# Designing a nanobody against ribosomal protein uL23

Target, large ribosomal subunit protein uL23 from Trueperaceae: MNPHDILLRPVLSEKAVNIIGAGKYSFFVHPHANRSQVKTAVERVFNVDVTKINMQNVRSKEKRLGKYVGRTPKRKKAIVTLAEGQRIQQLEGLT

Starting nanobody (VHH): QVQLQESGGGLVQAGGSLRLSCAASGNTSLILITGWYRQAPGKEREFVAAIYLSGNTDYADSVKGRFTISRDNAKNTVYLQMNSLKPEDTAVYYCASNGGTYWGQGTQVTVSS

Predicted structure:
Amino acid sequence: MNPHDILLRPVLSEKAVNIIGAGKYSFFVHPHANRSQVKTAVERVFNVDVTKINMQNVRSKEKRLGKYVGRTPKRKKAIVTLAEGQRIQQLEGLT
Amino acid sequence: QVQLQESGGGLVQAGGSLRLSCAASGNTSLILITGWYRQAPGKEREFVAAIYLSGNTDYADSVKGRFTISRDNAKNTVYLQMNSLKPEDTAVYYCASNGGTYWGQGTQVTVSS
């Protein structure tokens, strides 16, 4: 899986934004991505050094719209920690 | 909620050039990666080129040296300059962002021999 297929979008929840000060940035990533692939993708997309990655599978949930039943897509969330002193300024402007 | 619109496709003779454009609108600050993909009839969609927020680029081996991806941030537009076109480059070319989270509608490129 290529680096350009890995990062899907930033996670902009209040919890995710609150940890940016600690050098931690959250992304939705491809459900089949592993830690190594996420590290490579983040480092290439932003020109940063990733020192730690926490991965979390986001459960697919059943949704009802009247009599129609469907599911939210499977998602994977990654919380990456950057090397000391590094920031992704483009994501801080979204806060 | 990003919208992507391709343009610049058409018919060209082998050895010729075309420049595709991918104009982005909506919440364009969400775009981290913009890429071009192509699909010929009866074949799977394949990666062509990508440009990252950092300015780093990647290319499929089949187009290296012939295609160049670039970005104009003021216009929210990504370009694919296609030189030395071959009949095997004939396909619908799609602009996509962030690993395929957002897709354009596609533009046809036909390279005649």

Numbering runs sequentially along each chain, without an antibody scheme. The site includes the target's helical His4, Arg44, Val45, Phe46 and Gln90, strand residues Leu8, Pro10 and Phe27, and loop residue Asn47. All three binder CDRs reach it.

Structures and outcomes here are computed: a model's score for the predicted interface settles each verdict, with no experiment involved.

## Trial 1

Q: Binder Ser29 in CDR1 grazes target Leu94, while Asn56 in CDR2 hydrogen-bonds to target Asn47 and the Arg44 backbone. What do S29Y and N56K do?

A: They are predicted to strengthen binding, and this design becomes the running best. Tyr29 packs against target Leu12 and Leu94. Lys56 keeps the Asn47 bond and rests against Arg44, losing the backbone bond. Extra hydrophobic contact may explain the gain, though neither change is isolated.

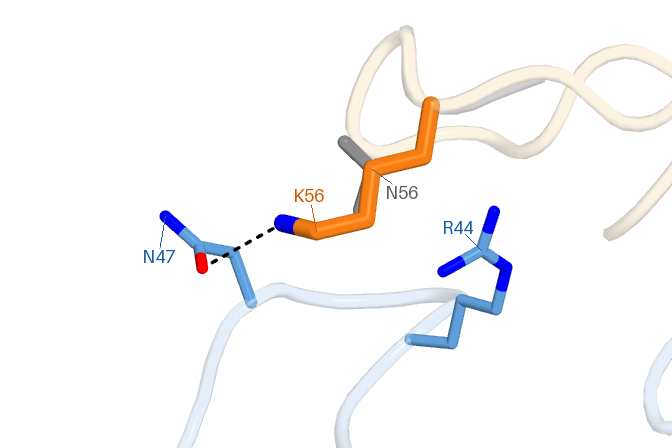
N56K beside target Arg44 and Asn47, with the old side chain gray, the new one orange and target residues blue. These views use one predicted model apiece and draw its polar contacts as dashes; the text counts only contacts that most of the models share.

## Trial 2

Q: Binder Leu30 in CDR1 rests on target Pro10, and Gly99 in CDR3 makes a backbone-to-backbone hydrogen bond with target His4. How does L30R with G99T fare?

A: The pair is far inferior by the score. No reliable pose emerges. Charge at a nonpolar contact or crowding at the glycine could be responsible.

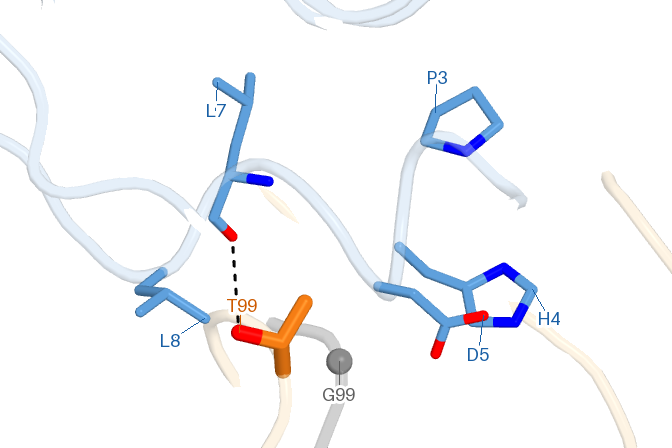
G99T with target His4, Asp5, Leu7 and Leu8.

## Trial 3

Q: Binder Ser54 in CDR2 hydrogen-bonds to the target's Arg44 and Val45 backbones and touches Phe46. What follows from S54N?

A: The design is much less likely to bind, by the model. Asn54 keeps both bonds but packs on Val45 instead of Phe46, and binder Lys56 loses its Arg44 and Asn47 contacts. The larger side chain probably displaces the loop.

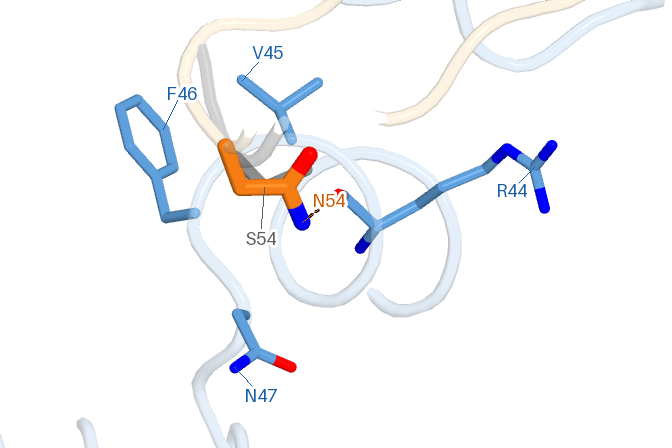
S54N with target Arg44, Val45, Phe46 and Asn47.

## Trial 4

Q: Like Ser54, binder Thr57 hydrogen-bonds to target Arg44, in its case through its own backbone. What about S54Y with T57E?

A: Together they are predicted to be very damaging. The model cannot place the binder confidently. A ring may not fit at 54, though glutamate's share is unknown.

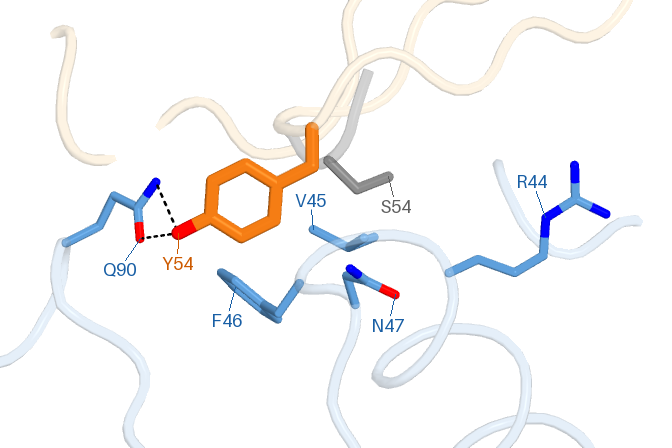
S54Y with target Arg44 through Asn47 and Gln90.

## Trial 5

Q: Binder Asn98 in CDR3 lies against target Leu8 and hydrogen-bonds to its backbone. What is the effect of N98E?

A: Predicted binding weakens sharply, leaving no dependable pose. Glutamate is longer, charged and lacks the amide's hydrogen-bond donor, so it probably cannot replace that bond.

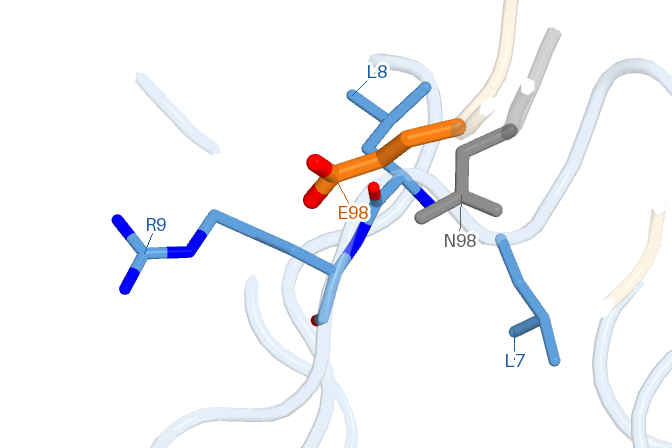
N98E, laid onto the earlier design's pose, with target Leu7, Leu8 and Arg9.

## Trial 6

Q: Binder Tyr29 covers target Leu12 and Leu94, and Ser54 bonds to the target's Arg44 and Val45 backbones. How do Y29R and S54A compare?

A: They are inferior by the score. Arg29 leaves Leu12, touching Leu94 and bonding to the target's Gly93 backbone. Ala54, with no hydroxyl, keeps the Val45 bond but loses the one to Arg44, and binder Lys56 releases Asn47. Either change could account for the decline.

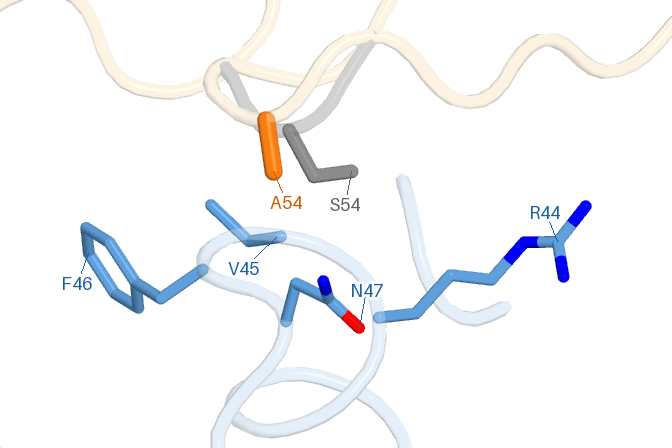
S54A with target Arg44, Val45, Phe46 and Asn47.

## Trial 7

Q: Binder Tyr52 in CDR2 packs against target Pro3, His4, Arg44 and Val45 and hydrogen-bonds to the His4 backbone. What does Y52L do?

A: It is predicted to weaken binding greatly. Leu52 retains only Arg44 and Val45, although binder Asp58 now touches His4. Tyrosine's reach and hydroxyl appear necessary to bridge the two target helices.

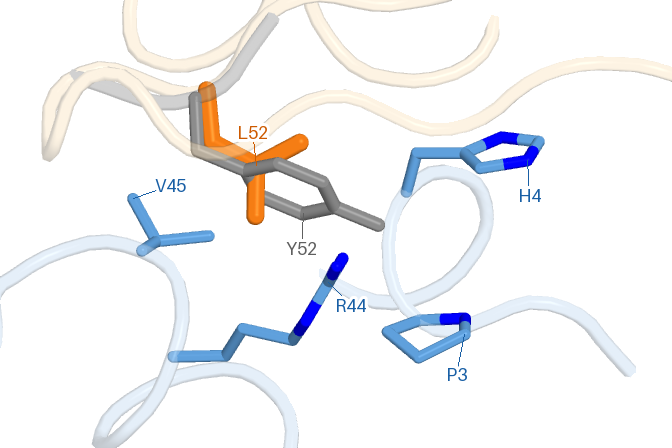
Y52L with target Pro3, His4, Arg44 and Val45.

## Trial 8

Q: Binder Leu30 contacts target Pro10, whereas Gly100 in CDR3 has no stable partner. What comes of L30G with G100R?

A: By the model, binding becomes far less likely. Arg100 forms a salt bridge with target Asp5, but Gly30 only brushes Pro10, and binder Tyr29 and Leu32 lose target Leu12 and Leu7, respectively. Binder Lys56 also loses its Asn47 bond and nears the like-charged Arg44. These losses seem to outweigh the new charge pair.

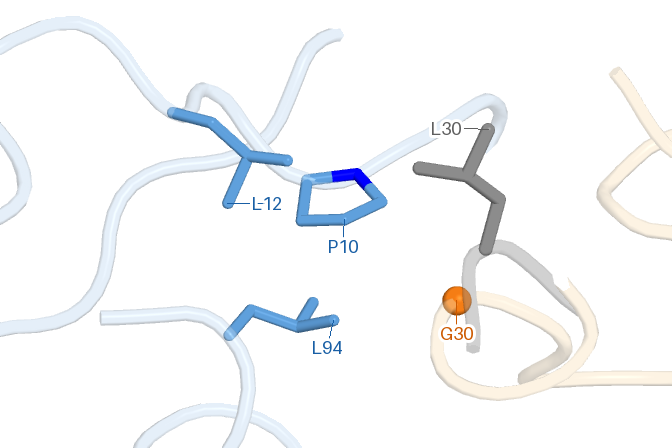
L30G with target Pro10, Leu12 and Leu94.

## Trial 9

Q: Binder Tyr29 lies on target Leu12 and Leu94, and Leu53 in CDR2 on target Phe46 and Gln90. How does Y29F with L53I do?

A: The score rates it far inferior. Phe29 keeps only Leu12, while Ile53 adds target Val45 to its contacts. Binder Tyr37 gains a bond to target Asp5, but Lys56 approaches the positive Arg44. Lost packing and repulsion may both contribute.

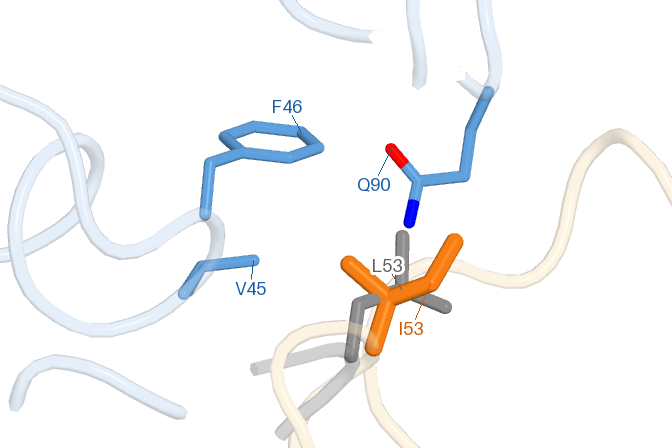
L53I with target Val45, Phe46 and Gln90.

## Trial 10

Q: Binder Ser54 sits against target Arg44, Val45 and Phe46. What happens with S54R?

A: The change is predicted to be severely damaging. No convincing complex forms in the model, plausibly because a long, charged side chain has no room so near the target backbone.

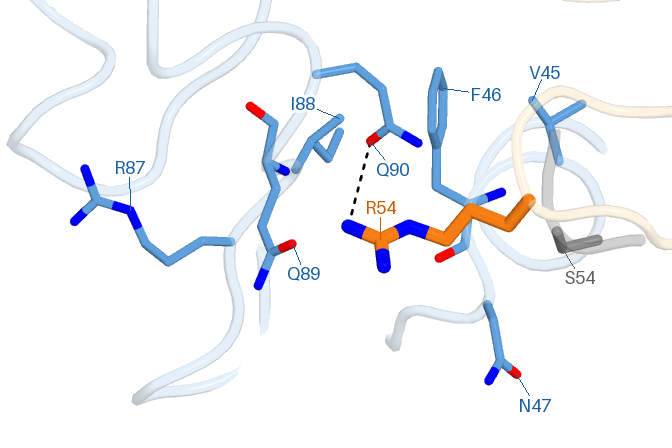
S54R with target Val45 through Asn47 and Arg87 through Gln90.

## Trial 11

Q: Binder Tyr52 spans from target Pro3 and His4 to Arg44 and Val45. What is the result of Y52I?

A: This variant is much less likely to bind, by the model, and its pose is uncertain. Like leucine, isoleucine lacks the ring and hydroxyl that presumably secure His4.

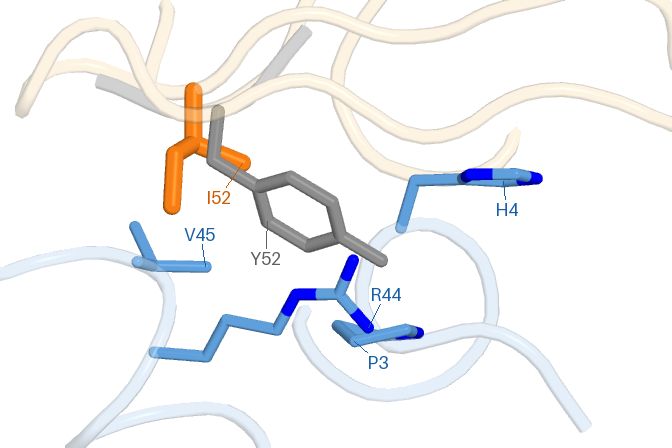
Y52I with target Pro3, His4, Arg44 and Val45.

## Trial 12

Q: Binder Leu53 nestles against target Phe46 and Gln90. How does L53F fare?

A: A large weakening of binding is predicted, with no trustworthy placement. The rigid ring may be too bulky for the space leucine fills.

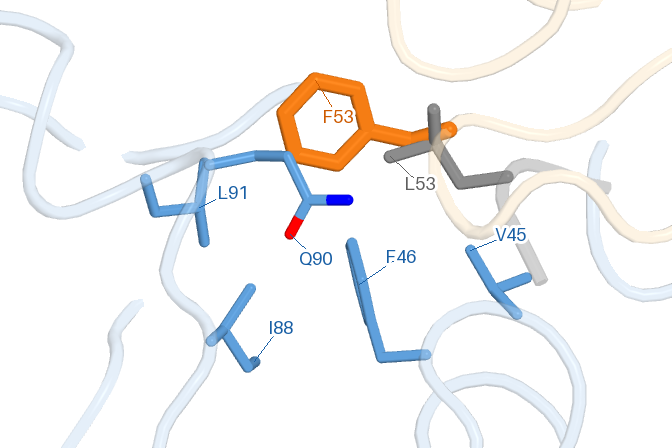
L53F with target Val45, Phe46, Ile88, Gln90 and Leu91.

## Trial 13

Q: With binder Leu53 still on target Phe46 and Gln90, what does L53I do alone?

A: It is inferior by the score. Ile53 again adds target Val45, while binder Lys56 loses its bond to target Asn47. Branching near the backbone may shift CDR2. The steeper drop in trial 9 suggests that Y29F carries an additional cost there.

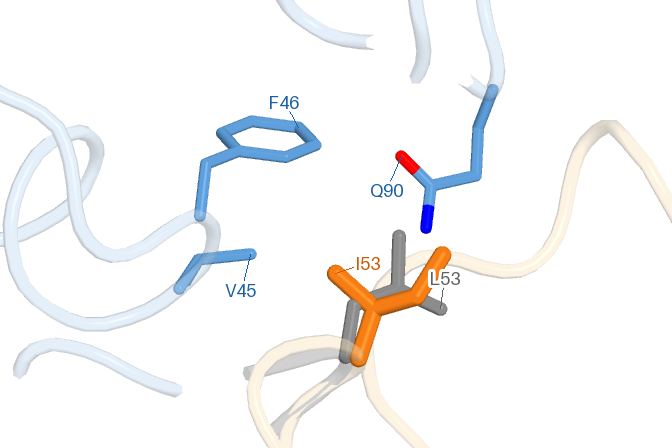
L53I with target Val45, Phe46 and Gln90.

## Trial 14

Q: Binder Ile33 in CDR1 touches target His4 and Val45. What is the effect of I33V?

A: The change is predicted to be advantageous and joins S29Y and N56K in the running best. Val33 keeps His4 but no longer reaches Val45. The contacts do not explain the gain; removing one carbon may ease a tight fit.

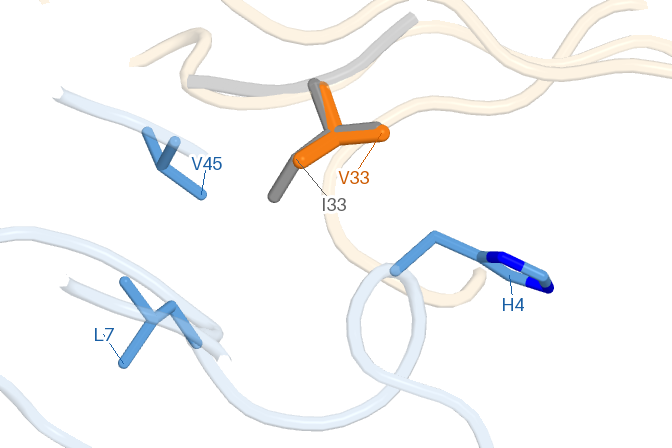
I33V with target His4, Leu7 and Val45.

## Trial 15

Q: Binder Val33 touches target His4, and Lys56 packs against target Arg44 while bonding to Asn47. What follows from V33F with K56Q?

A: The design is far inferior by the score. Phe33 reaches His4, Leu7 and Val45, and Gln56 bonds to Arg44 instead of Asn47. However, binder Leu30 and Leu32 lose target Pro10 and Leu7, respectively, and Asn98 loses its Leu8 bond. The ring may prop the interface open, though K56Q could contribute.

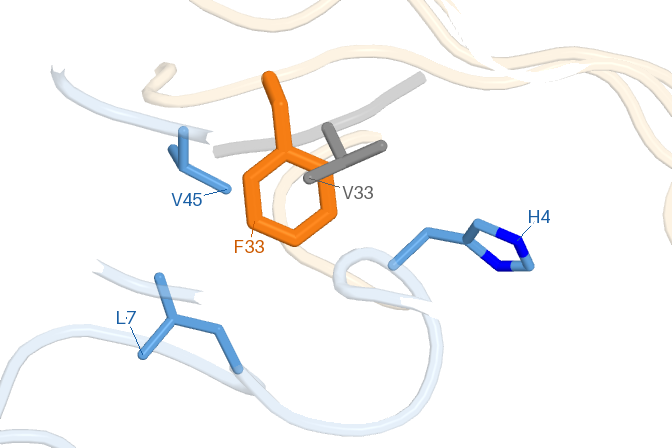
V33F with target His4, Leu7 and Val45.

## Trial 16

Q: Binder Ser54 uses its own backbone to hydrogen-bond with target Val45. What does S54P do?

A: It is predicted to weaken binding drastically, and the model settles on no clear pose. Proline has neither a backbone NH nor a hydroxyl, and its stiff ring probably distorts the loop.

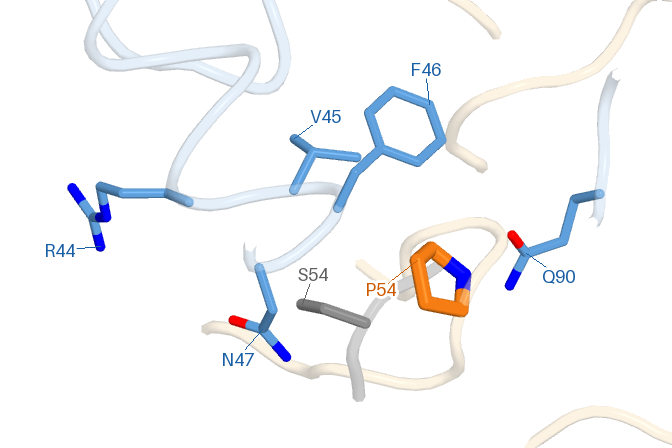
S54P with target Arg44 through Asn47 and Gln90.

## Trial 17

Q: Binder Ser54 bonds to the target's Arg44 and Val45 backbones, while Thr101 in CDR3 only skims target Leu8. How does S54Y with T101I compare?

A: The model finds it far less likely to bind and offers no reliable pose. Tyr54, shared with trial 4, is the likelier cause, but T101I is not tested alone.

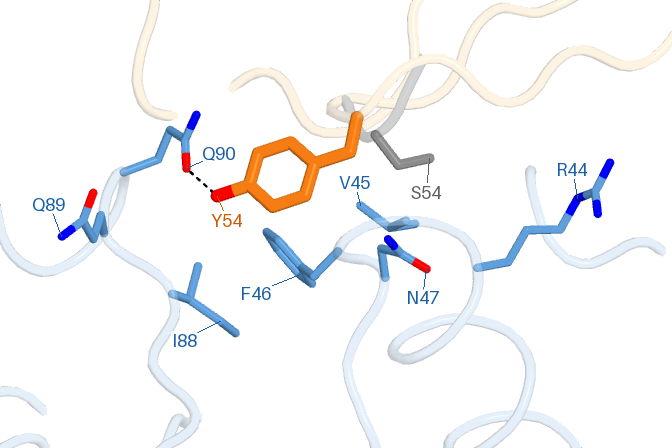
S54Y with target Arg44 through Asn47 and Ile88 through Gln90.

## Trial 18

Q: Binder Ala50 in CDR2 touches target His4, and Ser54 bonds to the target's Arg44 and Val45 backbones. What about A50W with S54D?

A: The pair is predicted to be highly damaging, with the binder's placement left uncertain. Tryptophan may crowd His4, and aspartate may be repelled by backbone carbonyl oxygens; the effects cannot be separated.

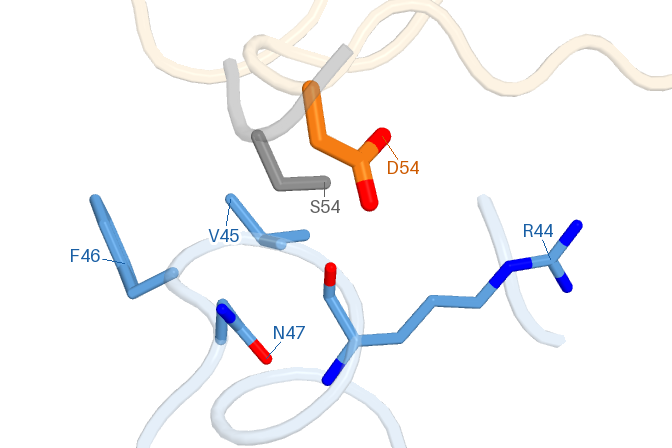
S54D with target Arg44, Val45, Phe46 and Asn47.

## The final design

The overall best comes from trial 14 and carries S29Y, I33V and N56K. It is far superior to the start by the score, and its predicted interface is confident.

Final sequence: QVQLQESGGGLVQAGGSLRLSCAASGNTYLILVTGWYRQAPGKEREFVAAIYLSGKTDYADSVKGRFTISRDNAKNTVYLQMNSLKPEDTAVYYCASNGGTYWGQGTQVTVSS

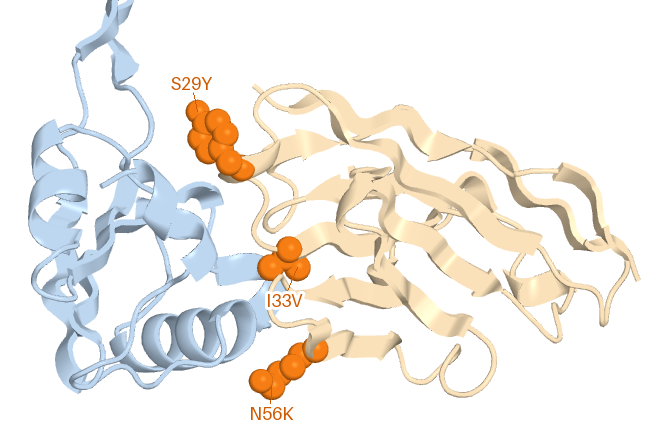
The final complex, with the target pale blue, the binder pale orange and side chains that differ from the start as orange spheres.

## What this target wants

The predictions favor a closely fitted CDR2. Binder Tyr52 bridges target His4 and the Arg44–Val45 helix, Leu53 fits against Phe46 and Gln90, and the small, polar Ser54 bonds to the target backbone. Every variant altering these three fares worse. Beside them, binder Lys56 bonds to target Asn47, while Thr57 and the acidic Asp58 hold Arg44.

In CDR1, the model favors hydrophobic cover: Tyr29 on target Leu12, Leu30 on Pro10, and Leu32 on Leu7, Pro10, Phe27 and Phe46. Around target His4, it favors compact Val33 over isoleucine, alongside binder Phe47, Ala50 and Gly99. Binder Asn98 supplies a neutral amide for the target's Leu8 backbone.

The predictions argue against bulk, charge or proline at 54, aliphatic replacements at 52, isoleucine or phenylalanine at 53, and glutamate at 98. Paired changes also counsel caution about enlarging 33, 50 or 99, or removing leucine at 30. New contacts tend not to pay when existing packing and hydrogen bonds are lost with them.